# Shaping a minibinder against elongation factor P

The starting design is a 94-residue minibinder that rests two helices against elongation factor P from Erythrobacteraceae, possibly just one domain of that protein. All structures and binding outcomes here are computational estimates, and none has been measured.

Target: MTRSLSFAALLGAISSTAFAQGPIDTVLRGPYVCELPGDAAGRAGIPQPDRSFTIESSSRYTAPQGAGTYLRRGVRLDMTSGPRKGEAYLVVRPGFLRERQADGTPGRLRCVLQS

Starting design: SIADKLIKARVKKHVDKIDKLIKDNPKRKFLKDNLNDFANNNVDADIENVKAGYKAAAAKGLGEKARAAILKAALKDIDSAMKKLKKALIEEMQ

Backbone model:
């Protein structure tokens, strides 16, 4: 009885630290072109040039509106300063981002590293 | 310029405070490298934005009051960004 409760408490503490935030990381450098979905199949995107940005370094971005910093934790990318402050993204894979909504789910906007 | 000095000083104030938190941690090299990189990029971005803001204000015929507001906004952005970095570094230590 008492031994089972002690074990459960230890497991709870472990689970809360490892997976919530993810490690500090970077985003592949280069320009990201952003689009909304086009037709029903999504084959043609609707360009969103005002949403575009360039990853300049391990923590810096530039955009048409100005420059700022970003912070990546695991798959979560957040613009932390500058004119895009408060914008959030999911790193789906290297060079492919989706808008991250306030509830953590993906939005409609997709941003893809231009080779 | 005066704005450049104020931006650098504000970032340095945050760096010095955070550096004290991480100096004895086993991951201190990783944490310090991330801190310094972020801080340098924050300075560069804020200087660039303030310069662009000053140019835009001058083009509109706006004067010292507008420049003061632009700089004040940049300093507030530094505080917000460095707080987010601090939180991330503390979580990385755990």
């Amino acid at each position: 009885m008492t031994r089972s409760l002690s074990f459960a408490a230890l497991l709870g503490a472990i689970s809360s630290t490892a997976f919530a935030q993810g490690p500090i990381d970077t985003v592949l450098r280069g320009p990201y072109v952003c689009e909304l979905p086009g037709d029903a199949a999504g084959r043609a995107g609707i360009p969103q040039p005002d949403r575009s940005f360039t990853i300049e370094s391990s923590s810096r971005y530039t955009a048409p509106q100005g420059a700022g910093t970003y912070l990546r934790r695991g798959v979560r990318l957040d613009m932390t300063s500058g004119p895009r402050k408060g914008e959030a993204y999911l790193v789906v894979r290297p060079g492919f981002l989706r808008e991250r909504q306030a509830d953590g789910t993906p939005g409609r906007l997709r941003c893809v590293l231009q080779s | 310029s005066i704005a450049d000095k104020l931006i650098k000083a504000r970032v340095k104030k945050h760096v010095d405070k955070i550096d004290k938190l991480i100096k004895d941690n086993p991951k201190r090299k990783f944490l310090k490298d991330n801190l310094n990189d972020f801080a340098n990029n924050n300075v560069d971005a804020d200087i660039e934005n303030v310069k662009a803001g000053y140019k835009a204000a001058a083009a509109k015929g706006l004067g010292e009051k507008a420049r003061a507001a632009i700089l004040k906004a940049a300093l507030k952005d530094i505080d917000s960004a460095m707080k987010k970095l601090k939180k991330a570094l503390i979580e990385e230590m755990q």

Binder helix 2 runs from the target's serine loop (S57, S58, S59) across strand residues R60, A67, G68 and T69. Helix 3 meets target I24, R73 and the loop from T80 to K85. Each step alters the parent, meaning the best design so far.

## 1. N49→F

What does N49→F do to affinity for the target?

Prediction: It reduces it sharply. Binder N49, on helix 2, lies against target A67 and hydrogen-bonds to its backbone. Phenylalanine is bulkier and its ring cannot make that bond, which may explain why no reliable complex emerges. The parent stays.

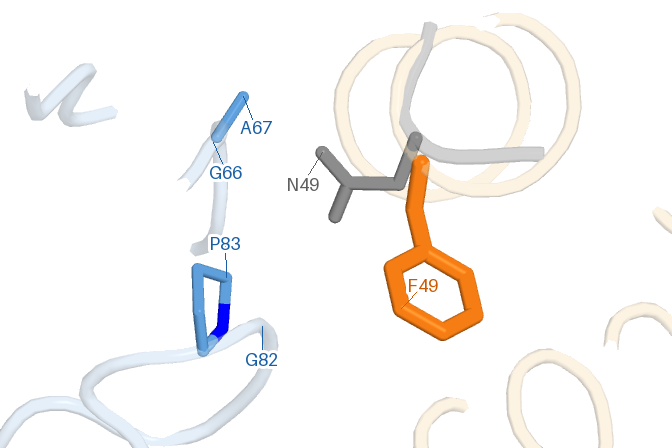
N49→F beside target G66, A67, G82 and P83, with the old side chain gray, the new one orange and target residues blue. These views use one predicted model apiece and draw its polar contacts as dashes; a bond that most other predictions lack is treated as absent in the text.

## 2. D44→Q/A45→Q

How does D44→Q/A45→Q rate as a modification?

Prediction: Very harmful, most likely, so it is dropped. On binder helix 2, D44 only grazes target R60, while A45 nestles against target A67 and G68. The variant has no dependable placement. Glutamine may crowd alanine's spot, but the two effects cannot be separated.

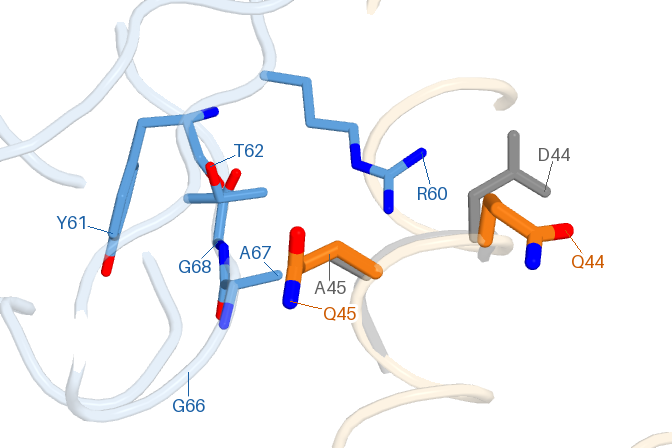
D44→Q/A45→Q near target R60, A67 and G68.

## 3. D37→H/A88→F

On a budget limited to predicted improvements, does D37→H/A88→F qualify?

Prediction: It doesn't; binding falls steeply. Binder D37 hydrogen-bonds to target S58 and S59, and binder A88 touches target I24 and R73. Rings replace compact side chains on both helices, and either could account for the uncertain docking.

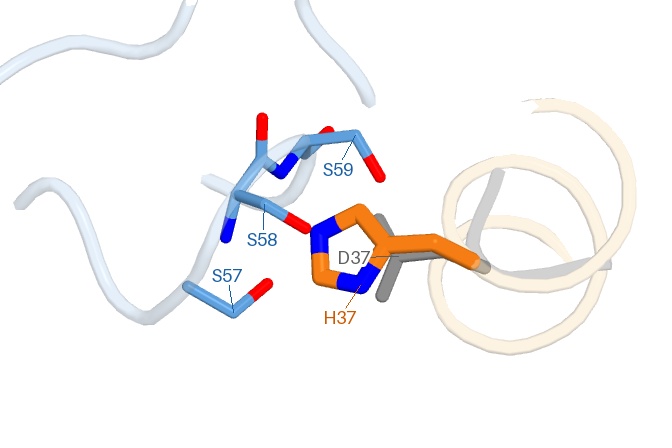
D37→H beside target S57, S58 and S59.

## 4. N42→H/E92→D

Is N42→H/E92→D predicted to improve on the parent?

Prediction: No, it is far worse. Binder N42 rests on target T69, and binder E92 on target I24. Histidine adds bulk at the first site and aspartate shortens the reach at the second. With no trustworthy pose, neither can be singled out.

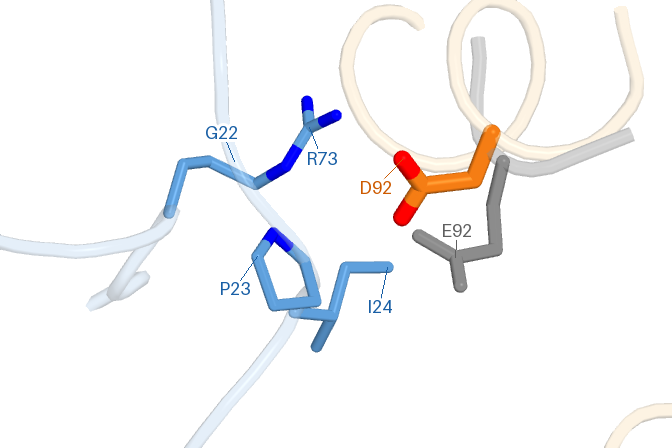
E92→D near target P23, I24 and R73.

## 5. F38→M

What happens to affinity with F38→M?

Prediction: It drops greatly. Binder F38, on helix 2, lays its ring against target T69. Methionine is also hydrophobic, yet the model finds no convincing fit, suggesting that a flexible chain cannot stand in for the flat ring. F38 is kept.

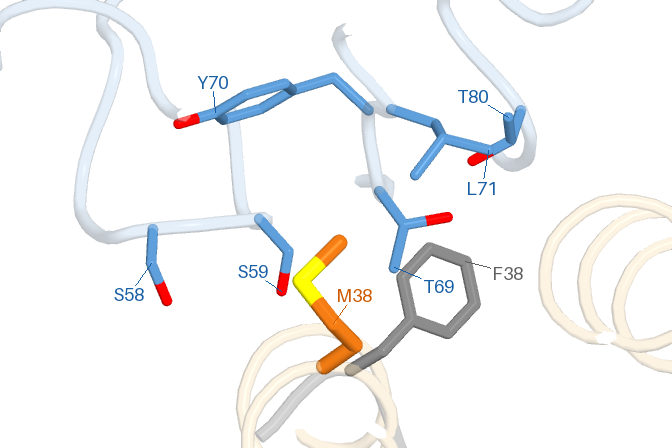
F38→M near target S59, T69 and L71.

## 6. E92→A

How should E92→A be rated?

Prediction: Strongly harmful, most likely. Binder E92, near the end of helix 3, leans on target I24. Trimming it to alanine leaves the docking unresolved, so its length or its acidic tip probably helps seat this end. E92 stays.

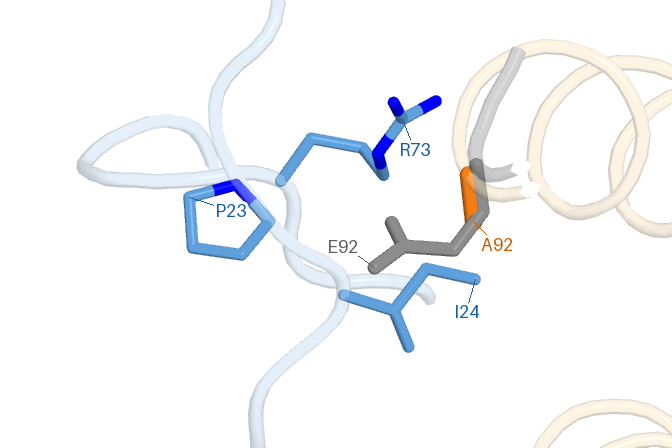
E92→A beside target P23, I24 and R73.

## 7. D37→N/L89→K

If only predicted gains are worth making, does D37→N/L89→K make the cut?

Prediction: It doesn't; binding goes far down. Asparagine removes the charge with which binder D37 meets target S58 and S59. Lysine adds a charge where binder L89 brushes hydrophobic target I24. Either might explain the lack of a settled complex.

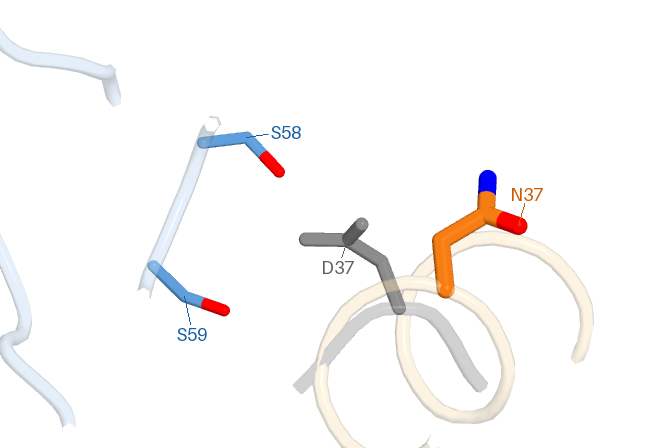
D37→N beside target S58 and S59.

## 8. N41→M/A45→V

Is N41→M/A45→V expected to beat the parent?

Prediction: No, it falls far behind, with no credible pose. Binder N41 hydrogen-bonds to target S57 and S59, a role methionine suits poorly. Valine adds branching where binder A45 meets target A67 and G68. Lost bonds, crowding or both may be responsible.

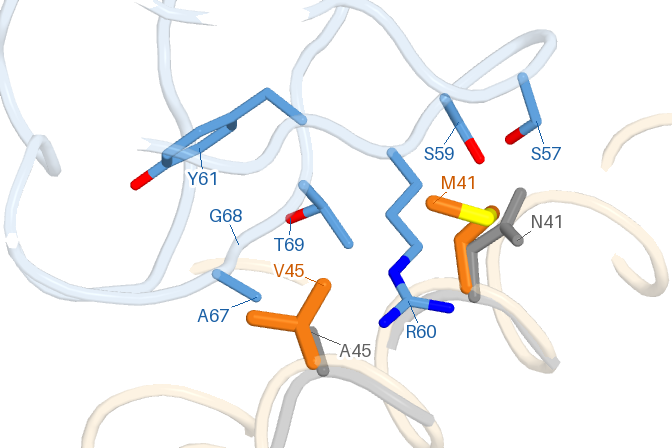
N41→M/A45→V near target S57, S59, A67 and G68.

## 9. F38→Y/N41→H

How does F38→Y/N41→H affect affinity?

Prediction: It lowers it greatly, and the parent stands. Tyrosine adds a hydroxyl to the binder ring touching target T69, while histidine enlarges the residue bonded to target S57 and S59. No firm placement results, perhaps because these neighboring sites have little spare room.

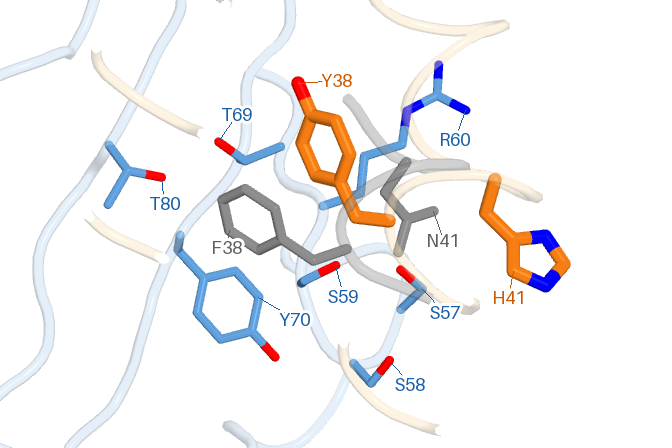
F38→Y/N41→H near target S57, S59, R60 and T69.

## 10. K84→P

What rating does K84→P earn?

Prediction: Highly beneficial, most likely, and it becomes the parent. Binder position 84, on helix 3, touches target T80 both before and after, and binder A45 gains contact with target R60. These contacts hardly explain so large a gain. Proline usually strains a helix, so the benefit may come from removing a long, positive side chain near target K85.

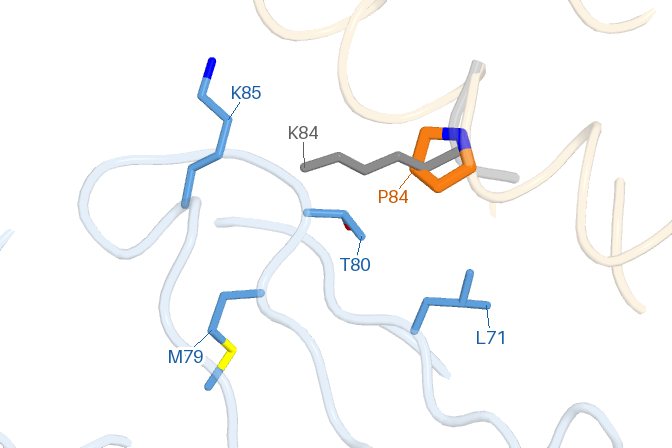
K84→P near target L71, T80 and K85.

## 11. N41→D

With funds only for predicted improvements, is N41→D worth making?

Prediction: It isn't; binding declines sharply. In this parent, binder N41 hydrogen-bonds to target S57, S58 and S59 and lies against target R60. Aspartate keeps the S57 and S59 bonds and adds one to the S59 backbone, but merely touches S58 and loses R60. Those losses may outweigh the new bond.

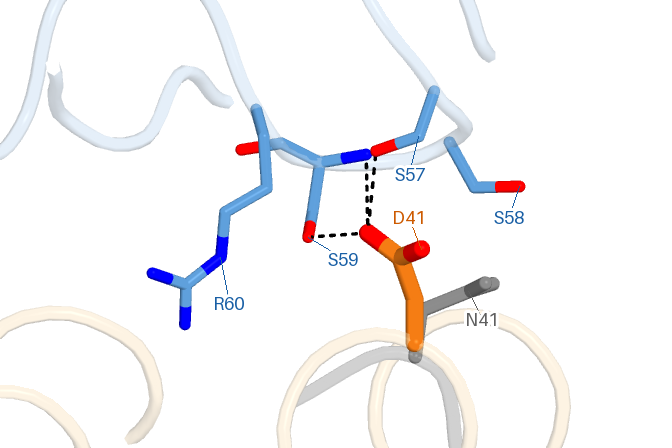
N41→D beside target S57, S58, S59 and R60.

## 12. N41→D/E48→K

Does N41→D/E48→K come out ahead of the parent?

Prediction: No, it is a large setback, with no reliable docking. Binder N41 serves the target's serine loop, and binder E48 now rests on target A67. Lysine could be repelled by nearby target R60, but N41→D alone already fares badly on this parent, so the lysine's effect is unknown.

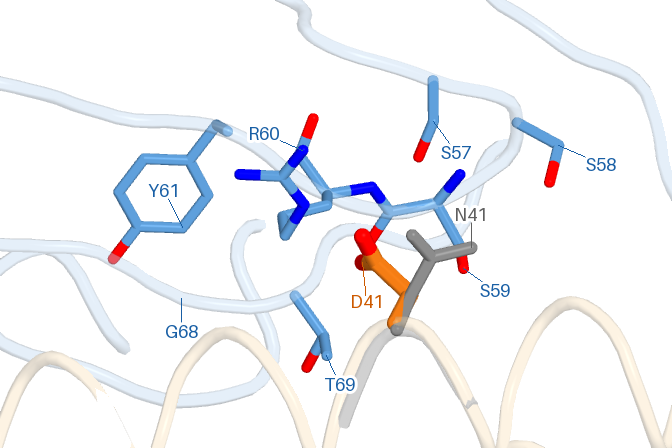
N41→D near target S57, S58, S59 and R60.

## 13. A52→R

What does A52→R do to affinity?

Prediction: It raises it, and the substitution is carried forward. Binder A52, on helix 2, has no lasting target contact. Arginine reaches far enough to hydrogen-bond to the backbone of target P64 and lie against G66, plausibly extending the interface. Binder N41 also gains a hydrogen bond to target R60.

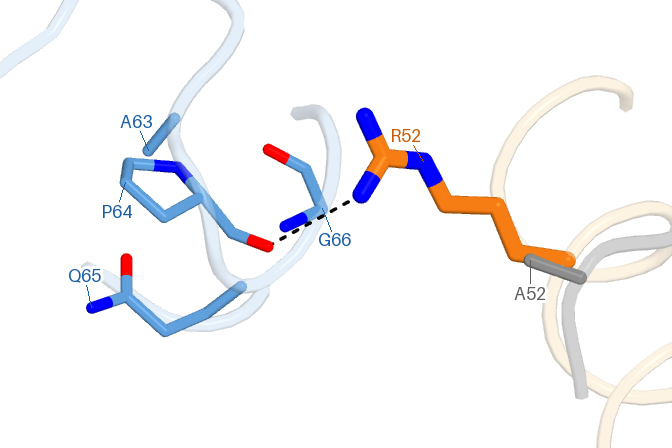
A52→R beside target P64, Q65 and G66.

## 14. A88→F

How does A88→F rate on its own?

Prediction: Very harmful, most likely, so A88 stays. Phenylalanine keeps alanine's contacts with target I24 and R73 and adds P23, which binder F30 and E92 also reach. Binder S80 gains a bond to target K85. However, the binder loses hydrogen bonds from N41 to target R60 and from E92 to the target I24 backbone, along with D77's salt bridge to target K85. The ring seems to shift the fit at a net cost.

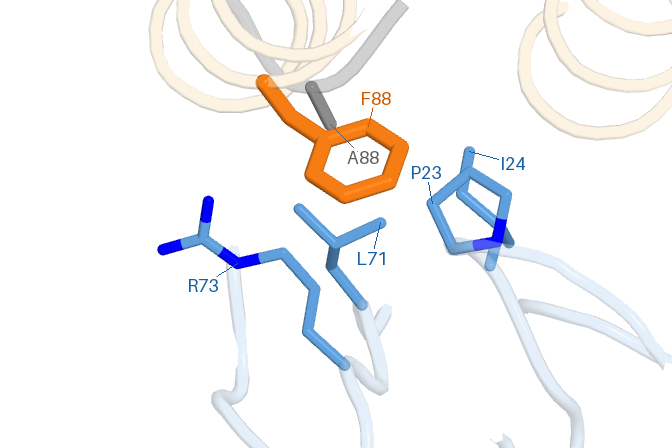
A88→F near target P23, I24 and R73.

## 15. E48→A

Does E48→A merit a place in a budget reserved for predicted gains?

Prediction: It doesn't; binding is about flat, and E48 is retained. Alanine keeps only a trace of the glutamate's contact with target A67, while binder R52 picks up target Q65, including a backbone hydrogen bond. The acid appears dispensable in this parent.

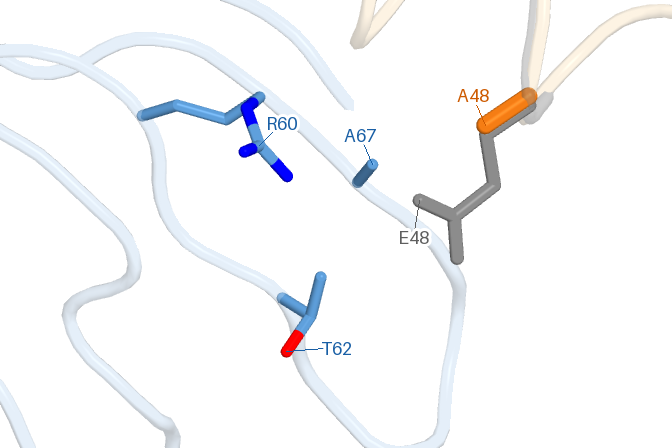
E48→A near target R60, T62 and A67.

## 16. N49→L

Is N49→L predicted to be an improvement?

Prediction: No, it is much worse and yields no dependable complex. Leucine is close to asparagine in size, but its side chain cannot hydrogen-bond to the backbone of target A67. Together with the phenylalanine result, this suggests that binder position 49 needs its polar group. N49 stays.

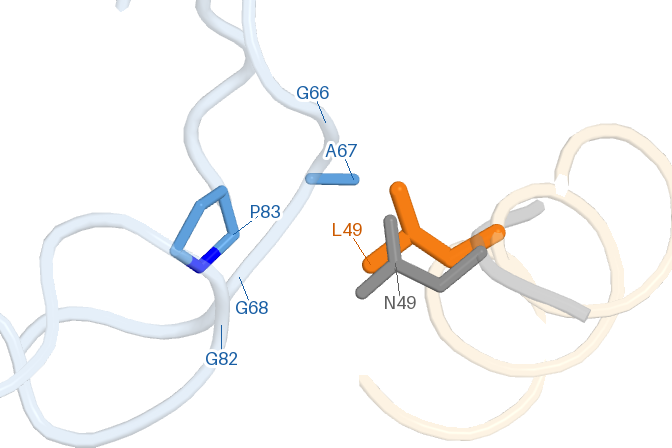
N49→L beside target G66, A67 and G68.

## 17. N41→D/N42→L

What is the effect of N41→D/N42→L on affinity?

Prediction: It rises, and the pair joins the parent. Binder D41 keeps the hydrogen bonds to target S57 and S59 and now bonds to the backbones of S59 and R60. Binder L42 takes over the contact with target T69, whose methyl group may suit leucine. Binder S80 gains a bond to target K85 as D77 loses its salt bridge there, and binder A45 leaves target R60.

Aspartate was unfavorable earlier, so its setting seems to matter. Leucine is untested alone and the parent has since acquired R52, so neither substitution can take the credit.

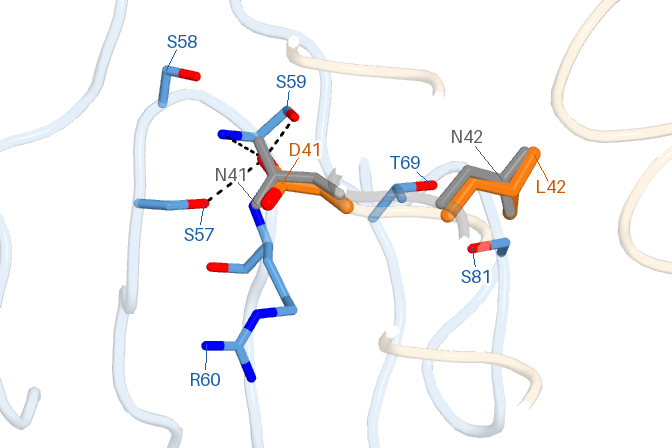
N41→D/N42→L near target S57, S59, R60 and T69.

## 18. P84→T

What rating fits P84→T?

Prediction: Neutral, most likely, so P84 remains. Proline sits against target T80, whereas threonine only skims T80 and L71. Binder F30 gains contact with target I24 while binder A88 loses it. The even result suggests that proline's ring is not essential.

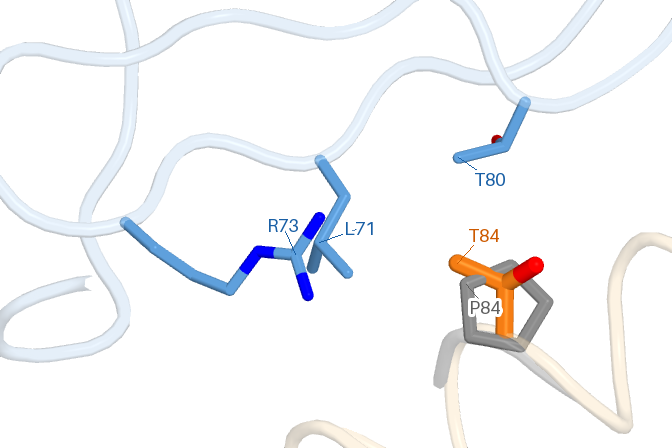
P84→T near target L71, R73 and T80.

## 19. P84→V

Would P84→V pass if only predicted gains are funded?

Prediction: It wouldn't; binding is essentially level, and the parent is kept. Valine rests on target T80 just as proline does. With three compact, uncharged residues performing alike, the gain in step 10 probably reflects the removal of lysine.

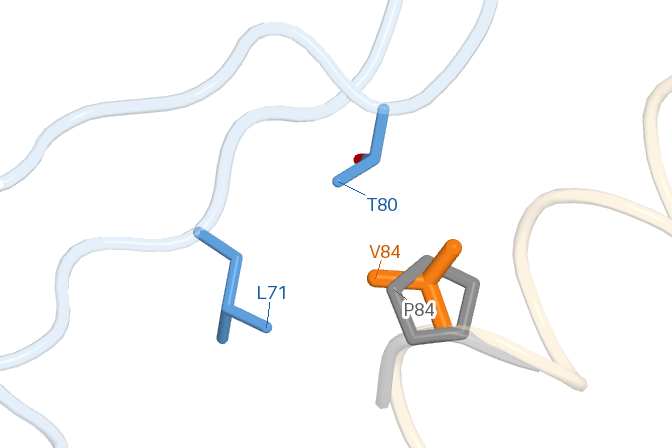
P84→V beside target L71 and T80.

## The resulting design

The best design comes from step 17 and carries N41→D/N42→L/A52→R/K84→P. It is predicted to bind far better than the starting design, with a confidently modelled interface.

Final design: SIADKLIKARVKKHVDKIDKLIKDNPKRKFLKDNLNDFANDLVDADIENVKRGYKAAAAKGLGEKARAAILKAALKDIDSAMKPLKKALIEEMQ

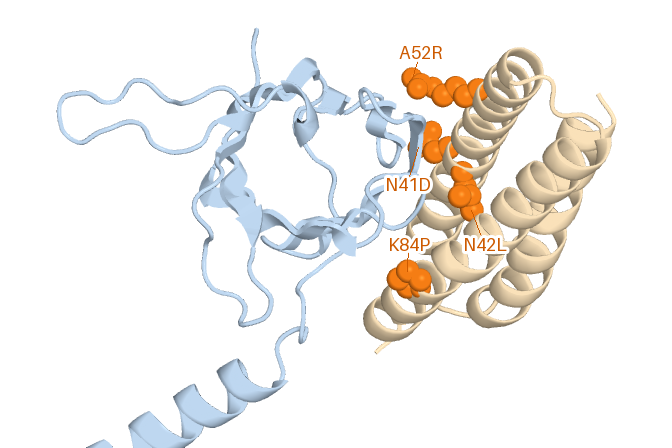
The whole final complex, with the target pale blue, the binder pale orange and the side chains that differ from the start as orange spheres.

## What this target wants

On binder helix 2, the predictions favor an aromatic F38 against target T69 and a short hydrogen-bonding residue at 41 for target S57, S59 and R60. Aspartate there is favored only in the company of L42 and R52. N49 and R52 supply polar groups to the target backbone at A67 and P64. Keeping D37 and the small A45 is prudent, although both were changed only in pairs. Position 48 tolerates alanine.

On helix 3, the predictions favor a compact, uncharged residue at 84 beside target T80, a small A88 against target I24 and R73, and the full length of E92 at target I24. Binder E91's salt bridge to target R73 persists but is untested.

The choices to avoid, on these predictions, are hydrophobic replacements at 49, methionine at 38, lysine at 84, phenylalanine at 88 and alanine at 92. Added bulk is favored where it reaches unused target backbone, as R52 does, and appears costly where the fit is already close.